Designing a minibinder against a bacterial transcriptional repressor

A leucine at the very end of the target chain was the most distinctive residue of this site, sitting on a loop beside a largely hydrophobic surface of strands and a helix. The target was a transcriptional repressor from Pseudomonadota, possibly a single domain of it. All structures, and all judgments of whether an edit helped or hurt binding, were computed rather than measured.

Target sequence: MNAVSLTLLQRLRSAGVTPTAARIGVLQVLEAQDPRRLNSEEIFRELRRRGMRTSLSTVYRITQRLHAVRLLLRELDDTGKVHYRLQWTRHEAPCVRVVCRRSGQSVQLDDVDLHAGLIAAAARAGLNVAGRTLVLELPAL

Starting binder: SEEELREDAKALLRALVSGDEKEFKKELIKVIKKYVVSGDFEGFEAFGEIFEELTEEYEEEAAAQ

Co-folded model of the target and the binder:
């Protein structure tokens, strides 16, 4: 934990939360997976892969605590399951915009599979656009 | 095929005209996945030309009322 981001430690302390190894670990997992949201079971599995011996019930309590102090955002997916994401990294998630060439009007598309698919298509063409908002142009909208 | 492109463009236009932004975004996402994510960039360009043609026809019909 000595090479842990100073940002994570500062955020925990500013929120009045003691920076334990497990709490830091949860934030690190979410930071590495951002912008992908994770439920508590996914966080638990990733912590185990990283060698942390923390129970699923402990992960559940940590995510609830961190959400209560506004370090995590809590959202429901399409099946009604709770997922978490870091509060401070979310102001503008990468997205896809489609711009009408004629009017300049735009439409924002918030589909994670679409954004990931476009990144992969760009990579096949030799372009690295990961983490960027992607803009497509149509003659009319 | 050109017939397929026209049907896709008509579906997007119907969604646009409906005024339902959620349905329009859903249909637009389908088109982008079908042509751009797949790498069929010539298809996407042709789609855009057909969609523009259809929207101009729709606007002309509306203006003639």
């Amino acid at each position: 934990m000595n090479a842990v981001s100073l940002t994570l430690l500062q955020r925990l302390r500013s929120a009045g939360v003691t920076p334990t190894a497990a709490r830091i670990g949860v934030l690190q997992v979410l930071e590495a997976q951002d912008p992908r949201r994770l439920n508590s079971e996914e966080i638990f599995r990733e912590l185990r892969r990283r060698g942390m011996r923390t129970s699923l019930s402990t992960v559940y309590r940590i995510t609830q605590r961190l959400h209560a102090v506004r370090l995590l955002l809590r959202e429901l997916d399409d099946t009604g399951k709770v997922h978490y994401r870091l509060q401070w990294t979310r102001h503008e998630a990468p997205c896809v915009r489609v711009v009408c060439r004629r009017s300049g009007q735009s439409v924002q598309l918030d589909d994670v599979d679409l954004h990931a698919g476009l990144i992969a298509a760009a990579a096949r063409a030799g372009l690295n656009v990961a983490g960027r908002t992607l803009v497509l142009e149509l003659p009319a909208l | 095929s050109e017939e397929e492109l026209r049907e896709d463009a008509k579906a997007l236009l119907r969604a646009l005209v409906s005024g339902d932004e959620k349905e329009f975004k859903k249909e637009l996402i389908k088109v982008i996945k079908k042509y751009v994510v797949s790498g069929d960039f010539e298809g996407f360009e042709a789609f855009g030309e057909i969609f523009e043609e259809l929207t101009e026809e729709y606007e002309e019909e509306a203006a003639a009322q």

The binder had 65 residues, so every higher number below belongs to the target. Its second helix laid Leu28, Ile29, Ile32, Val36 and Val37 across a target patch including Val98, Leu109, Leu114, Leu118 and Leu136. Its third helix met the target's Leu138, Pro139 and Ala140. Each step began from the parent, the best design so far.

Grafting Glu56 to Lys onto the parent left its predicted grip about the same, and the edit was dropped. Neither side chain at this third-helix position touched the target steadily, which probably made the charge reversal harmless.

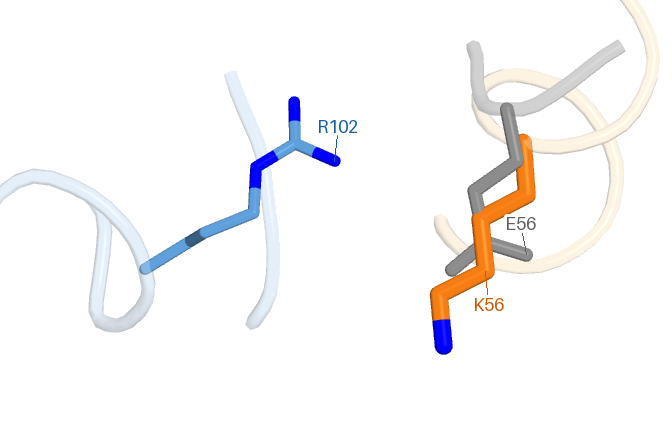
Binder Glu56 to Lys near target Arg102, with the old side chain gray, the new one orange and the target blue. Only one of the repeated predictions is pictured each time, with dashes for its possible hydrogen bonds; the text goes by what most predictions agree on, which may be fewer bonds.

Phe51 to Tyr was worth a look, because it improved predicted binding, and it was kept. On the third helix, phenylalanine had rested against target Ala140. Tyrosine also reached Pro139 and hydrogen-bonded to the Ala140 backbone, although binder Lys25 lost touch with Val107. A ring with a polar tip plausibly suited a loop with exposed backbone.

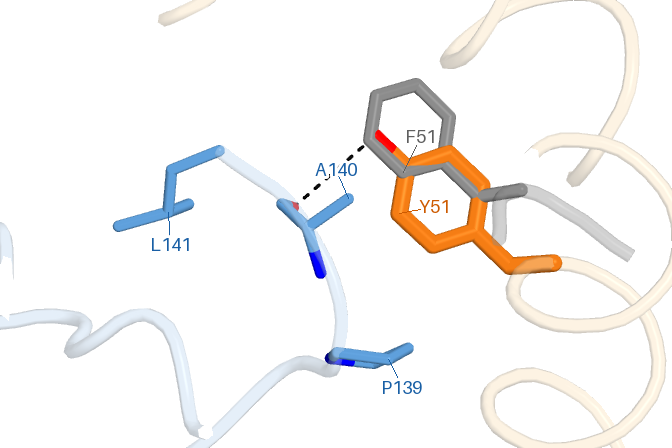
Binder Phe51 to Tyr beside target Pro139, Ala140 and Leu141.

With Leu12 to Pro, the target was expected to be held about as tightly, so the parent stayed. This first-helix leucine had only grazed target Leu138, and proline made no steady contact. Binder Val36 and Glu52 gained contacts while Tyr51 lost its new ones, suggesting that its hydrogen bond was not indispensable.

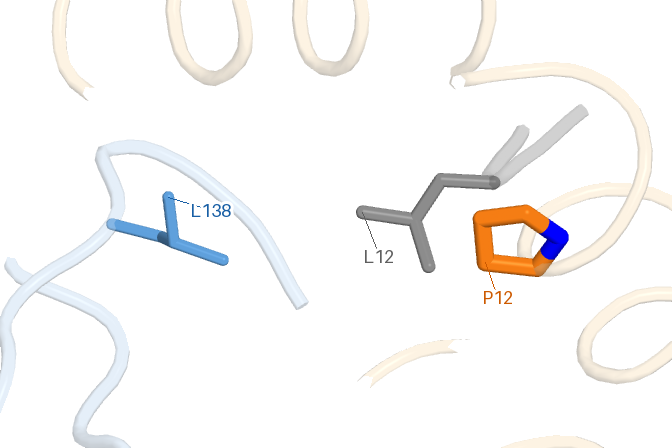
Binder Leu12 to Pro near target Leu138.

Introducing Leu16 to Phe, Leu28 to Val, Lys33 to Leu and Val36 to Lys together greatly loosened the predicted grip, and all were discarded. The variant could not be placed reliably on the target. In the parent, Leu16 had touched target Leu141, Leu28 and Val36 had covered the hydrophobic patch, and Lys33 had paired with Asp111. Removing that salt bridge or putting a charge against Leu118 could have hurt, but no edit was isolated.

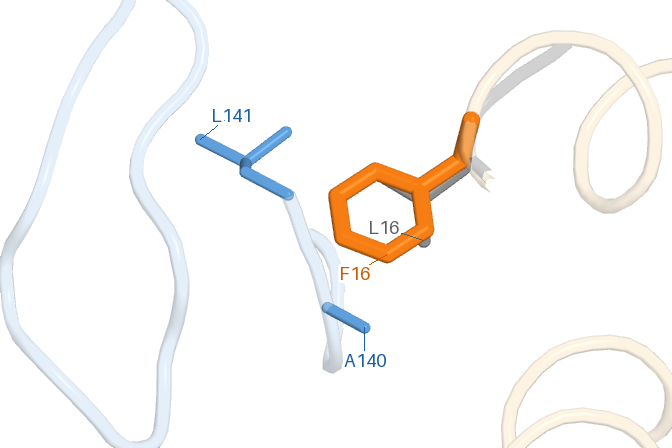
Binder Leu16 to Phe, overlaid on the parent's pose, with target Ala140 and Leu141.

Phe47 to Val merited attention because it impaired predicted binding, and it was set aside. The third-helix ring had only brushed target Leu138. Valine made no steady contact, and binder Tyr51 lost touch with Pro139, so the ring may have supported its neighbors.

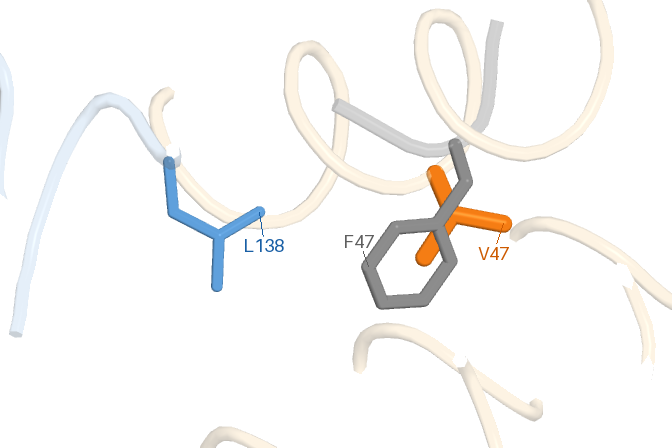
Binder Phe47 to Val near target Leu138.

Had Val37 to Ile been adopted, the target would have been held more weakly, by prediction. Isoleucine retained valine's packing against target Gly117 and Leu118 and its backbone hydrogen bond to Arg124, and added Leu114. The contacts did not explain the loss.

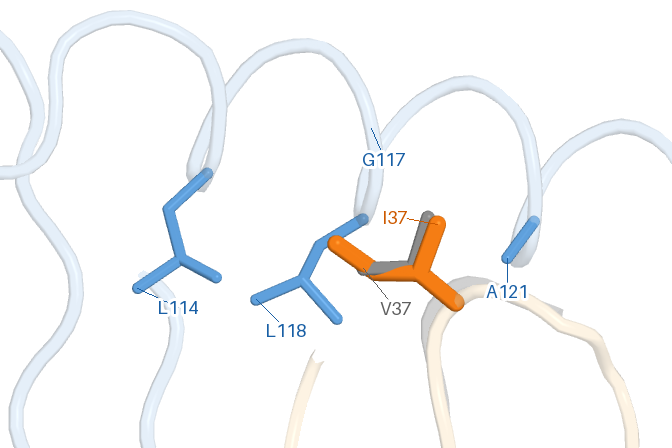
Binder Val37 to Ile with target Leu114, Gly117, Leu118 and Ala121.

Grafting on Lys25 to Val, Leu28 to Lys, Phe47 to Asp and Glu59 to Val sharply weakened the predicted grip, and the parent stood. No trustworthy arrangement of the complex emerged. The edits put charges where hydrophobic residues had faced target Val98, Leu109 and Leu138, and removed side chains that had bonded to Gln108 and Arg102. Any of these could have contributed.

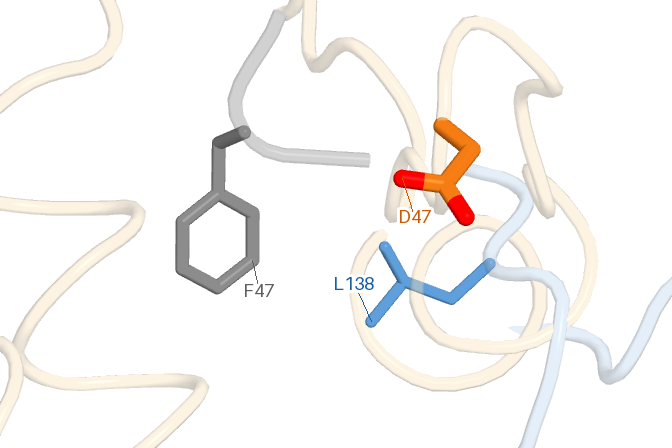
Binder Phe47 to Asp, overlaid on the parent's pose, with target Leu138.

Tyr51 to Ala was worth a look, because it reduced predicted binding, so tyrosine stayed. Alanine scarcely reached target Ala140 and lost both Pro139 and the hydrogen bond, while binder Glu52 and Thr55 also lost packing against that loop. Gains elsewhere evidently did not make up for the missing ring.

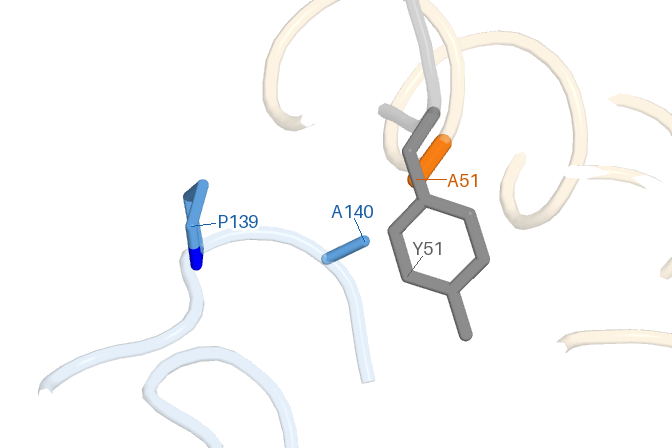
Binder Tyr51 to Ala beside target Pro139 and Ala140.

With Phe24 to Met, the target was expected to be held more tightly, and this became the parent. On the second helix, phenylalanine had touched target Leu141, whereas methionine lay against Val107. Binder Leu28 meanwhile traded Val98 for Leu141. Reaching the strand while a neighbor covered the terminal leucine may have supplied the gain.

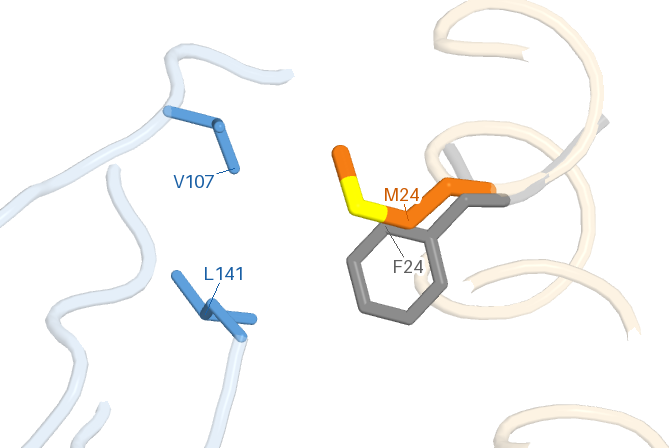
Binder Phe24 to Met with target Val107 and Leu141.

Putting Phe44 to Val into the parent greatly loosened its predicted grip, and the edit was rejected. The third-helix ring had pressed against target Leu138, which valine no longer steadily reached. Binder Tyr51 also lost its hydrogen bond, and Glu52 a salt bridge with Arg101. The smaller side chain probably left a hollow that unsettled the interface.

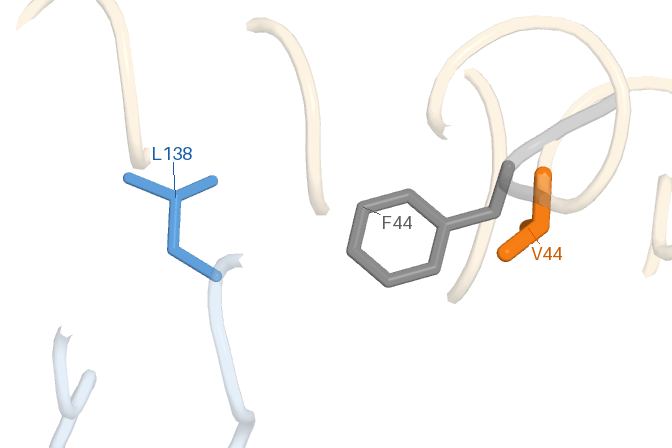
Binder Phe44 to Val near target Leu138.

Ile32 to Met deserved notice because it severely impaired predicted binding, and it was dropped. Isoleucine had nestled among target Leu114, Leu118 and Leu136. Methionine gave up Leu118 and reached Val98 and Leu138. This central spot seemed to prefer a compact, branched shape to a longer, flexible one.

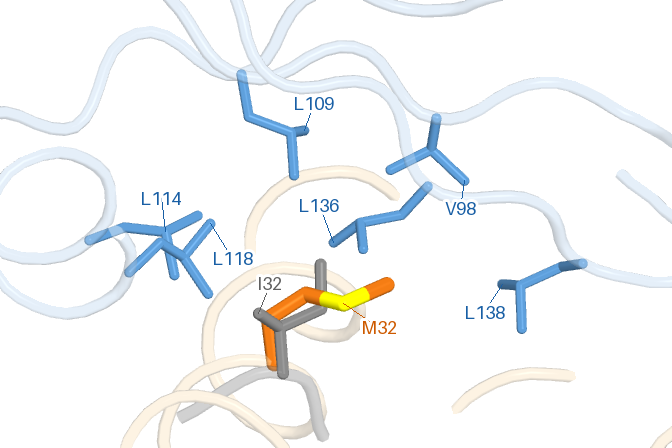
Binder Ile32 to Met among target Val98, Leu109, Leu114, Leu118, Leu136 and Leu138.

With Ser1 to Gly, Leu16 to Lys and Glu56 to Asp, the modelled hold was tighter, and all three were carried forward. Position 1 made no steady contact either way. On the first helix, Leu16 had leaned on target Leu141, whereas lysine hydrogen-bonded to its backbone. Asp56 formed a salt bridge with Arg102 that glutamate had lacked, and binder Glu52 switched from Arg101 to Arg102. These polar pairings may have outweighed the loss of Tyr51's hydrogen bond, though no single edit could be credited.

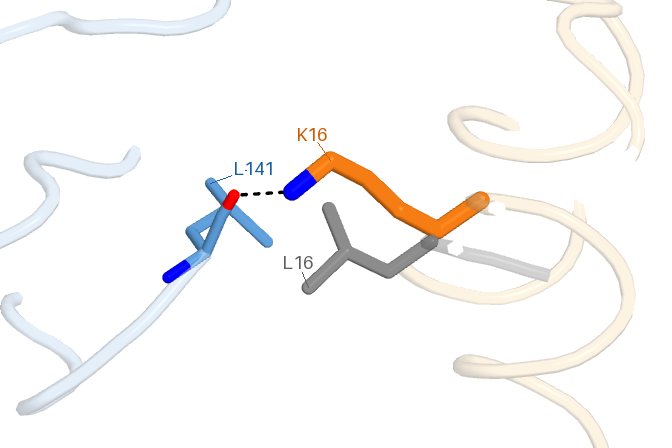
Binder Leu16 to Lys beside target Leu141.

Grafting Glu3 to Ala onto the parent left the predicted grip essentially unchanged, and it was not kept. Neither residue, early in the first helix, had a steady partner on the target.

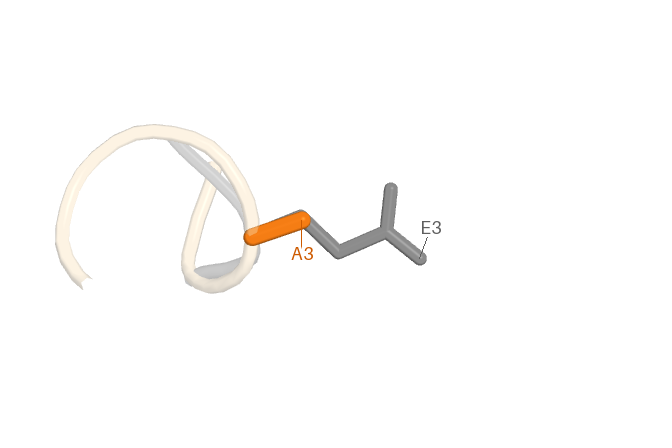
Binder Glu3 to Ala, with no target residue close enough to draw.

The combination of Glu2 to Arg, Ala11 to Ile, Met24 to Trp and Thr55 to Leu merited attention because it improved predicted binding, and it became the parent. Positions 2 and 11 stayed out of steady contact. Tryptophan's broad ring spanned target Val107 and Leu141, and Leu55 lightly touched Arg102 and the chain's end, where threonine had made no steady contact. Binder Tyr51 gained packing and a backbone hydrogen bond at Leu141, and Glu59 paired with Arg102. Better enclosure of the terminal leucine was a plausible cause, but the credit belonged to the group.

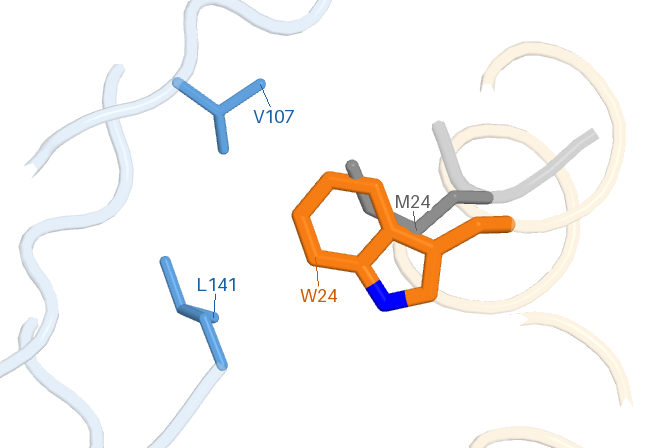
Binder Met24 to Trp with target Val107 and Leu141.

Had Trp24 to Phe, Val37 to Lys and Tyr51 to Phe been adopted, the expected hold would have been weaker. Phe24 lost target Val107, Lys37 lost Leu118, and Phe51 kept its packing but lacked the hydroxyl that had bonded to Leu141. Binder Glu59 also lost its salt bridge. Both returns to phenylalanine agreed with earlier single edits, although the effects could not be separated here.

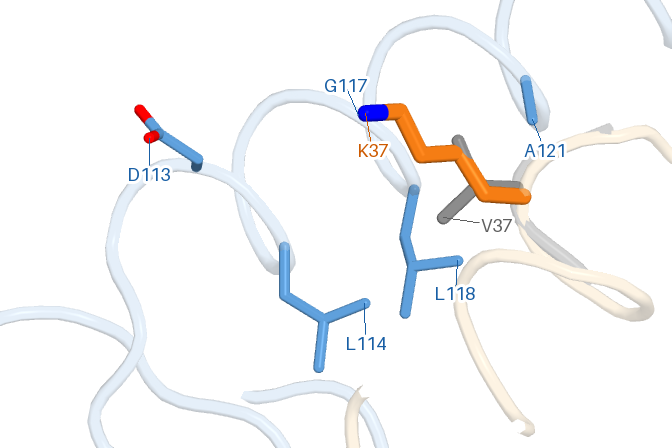
Binder Val37 to Lys near target Leu114, Gly117, Leu118 and Ala121.

Introducing Lys25 to Trp greatly loosened the predicted grip, and lysine was retained. From the second helix, it had lain along target Val107 and Leu109 and hydrogen-bonded to the Gln108 backbone. Tryptophan touched Gln108 and Leu109 but lost Val107 and the bond, suggesting that this strand favored a slender chain with a donor at its tip.

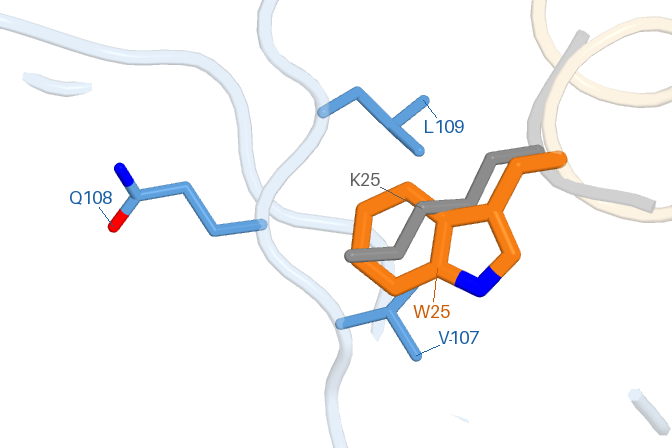
Binder Lys25 to Trp with target Val107, Gln108 and Leu109.

The best design overall carried Gly1, Arg2, Ile11, Lys16, Trp24, Tyr51, Leu55 and Asp56. It was predicted to bind far better than the start, with a confidently modelled interface.

Final binder: GREELREDAKILLRAKVSGDEKEWKKELIKVIKKYVVSGDFEGFEAFGEIYEELLDEYEEEAAAQ

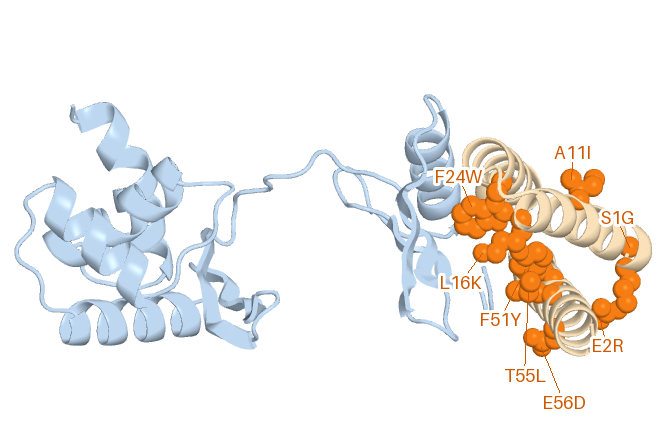
The whole final complex, with the target pale blue, the binder pale orange and side chains that differ from the start as orange spheres.

The predictions favored a closely fitted hydrophobic center, with binder Ile32 among the target's leucines, Phe44 against Leu138, Phe47 nearby and Val37 against the target helix. Leu28 and Val36 completed this surface, though neither was edited alone. Around it they favored Lys25 along the Gln108 backbone, Tyr51 at the terminal loop, and methionine or tryptophan at position 24 reaching Val107. Lys16 at Leu141 and Asp56 facing Arg102 were supported only within a group. They disfavored shrinking the rings at 44, 47 and 51, swapping in methionine at 32, isoleucine at 37 or tryptophan at 25, and, less certainly, placing charges against the hydrophobic patch.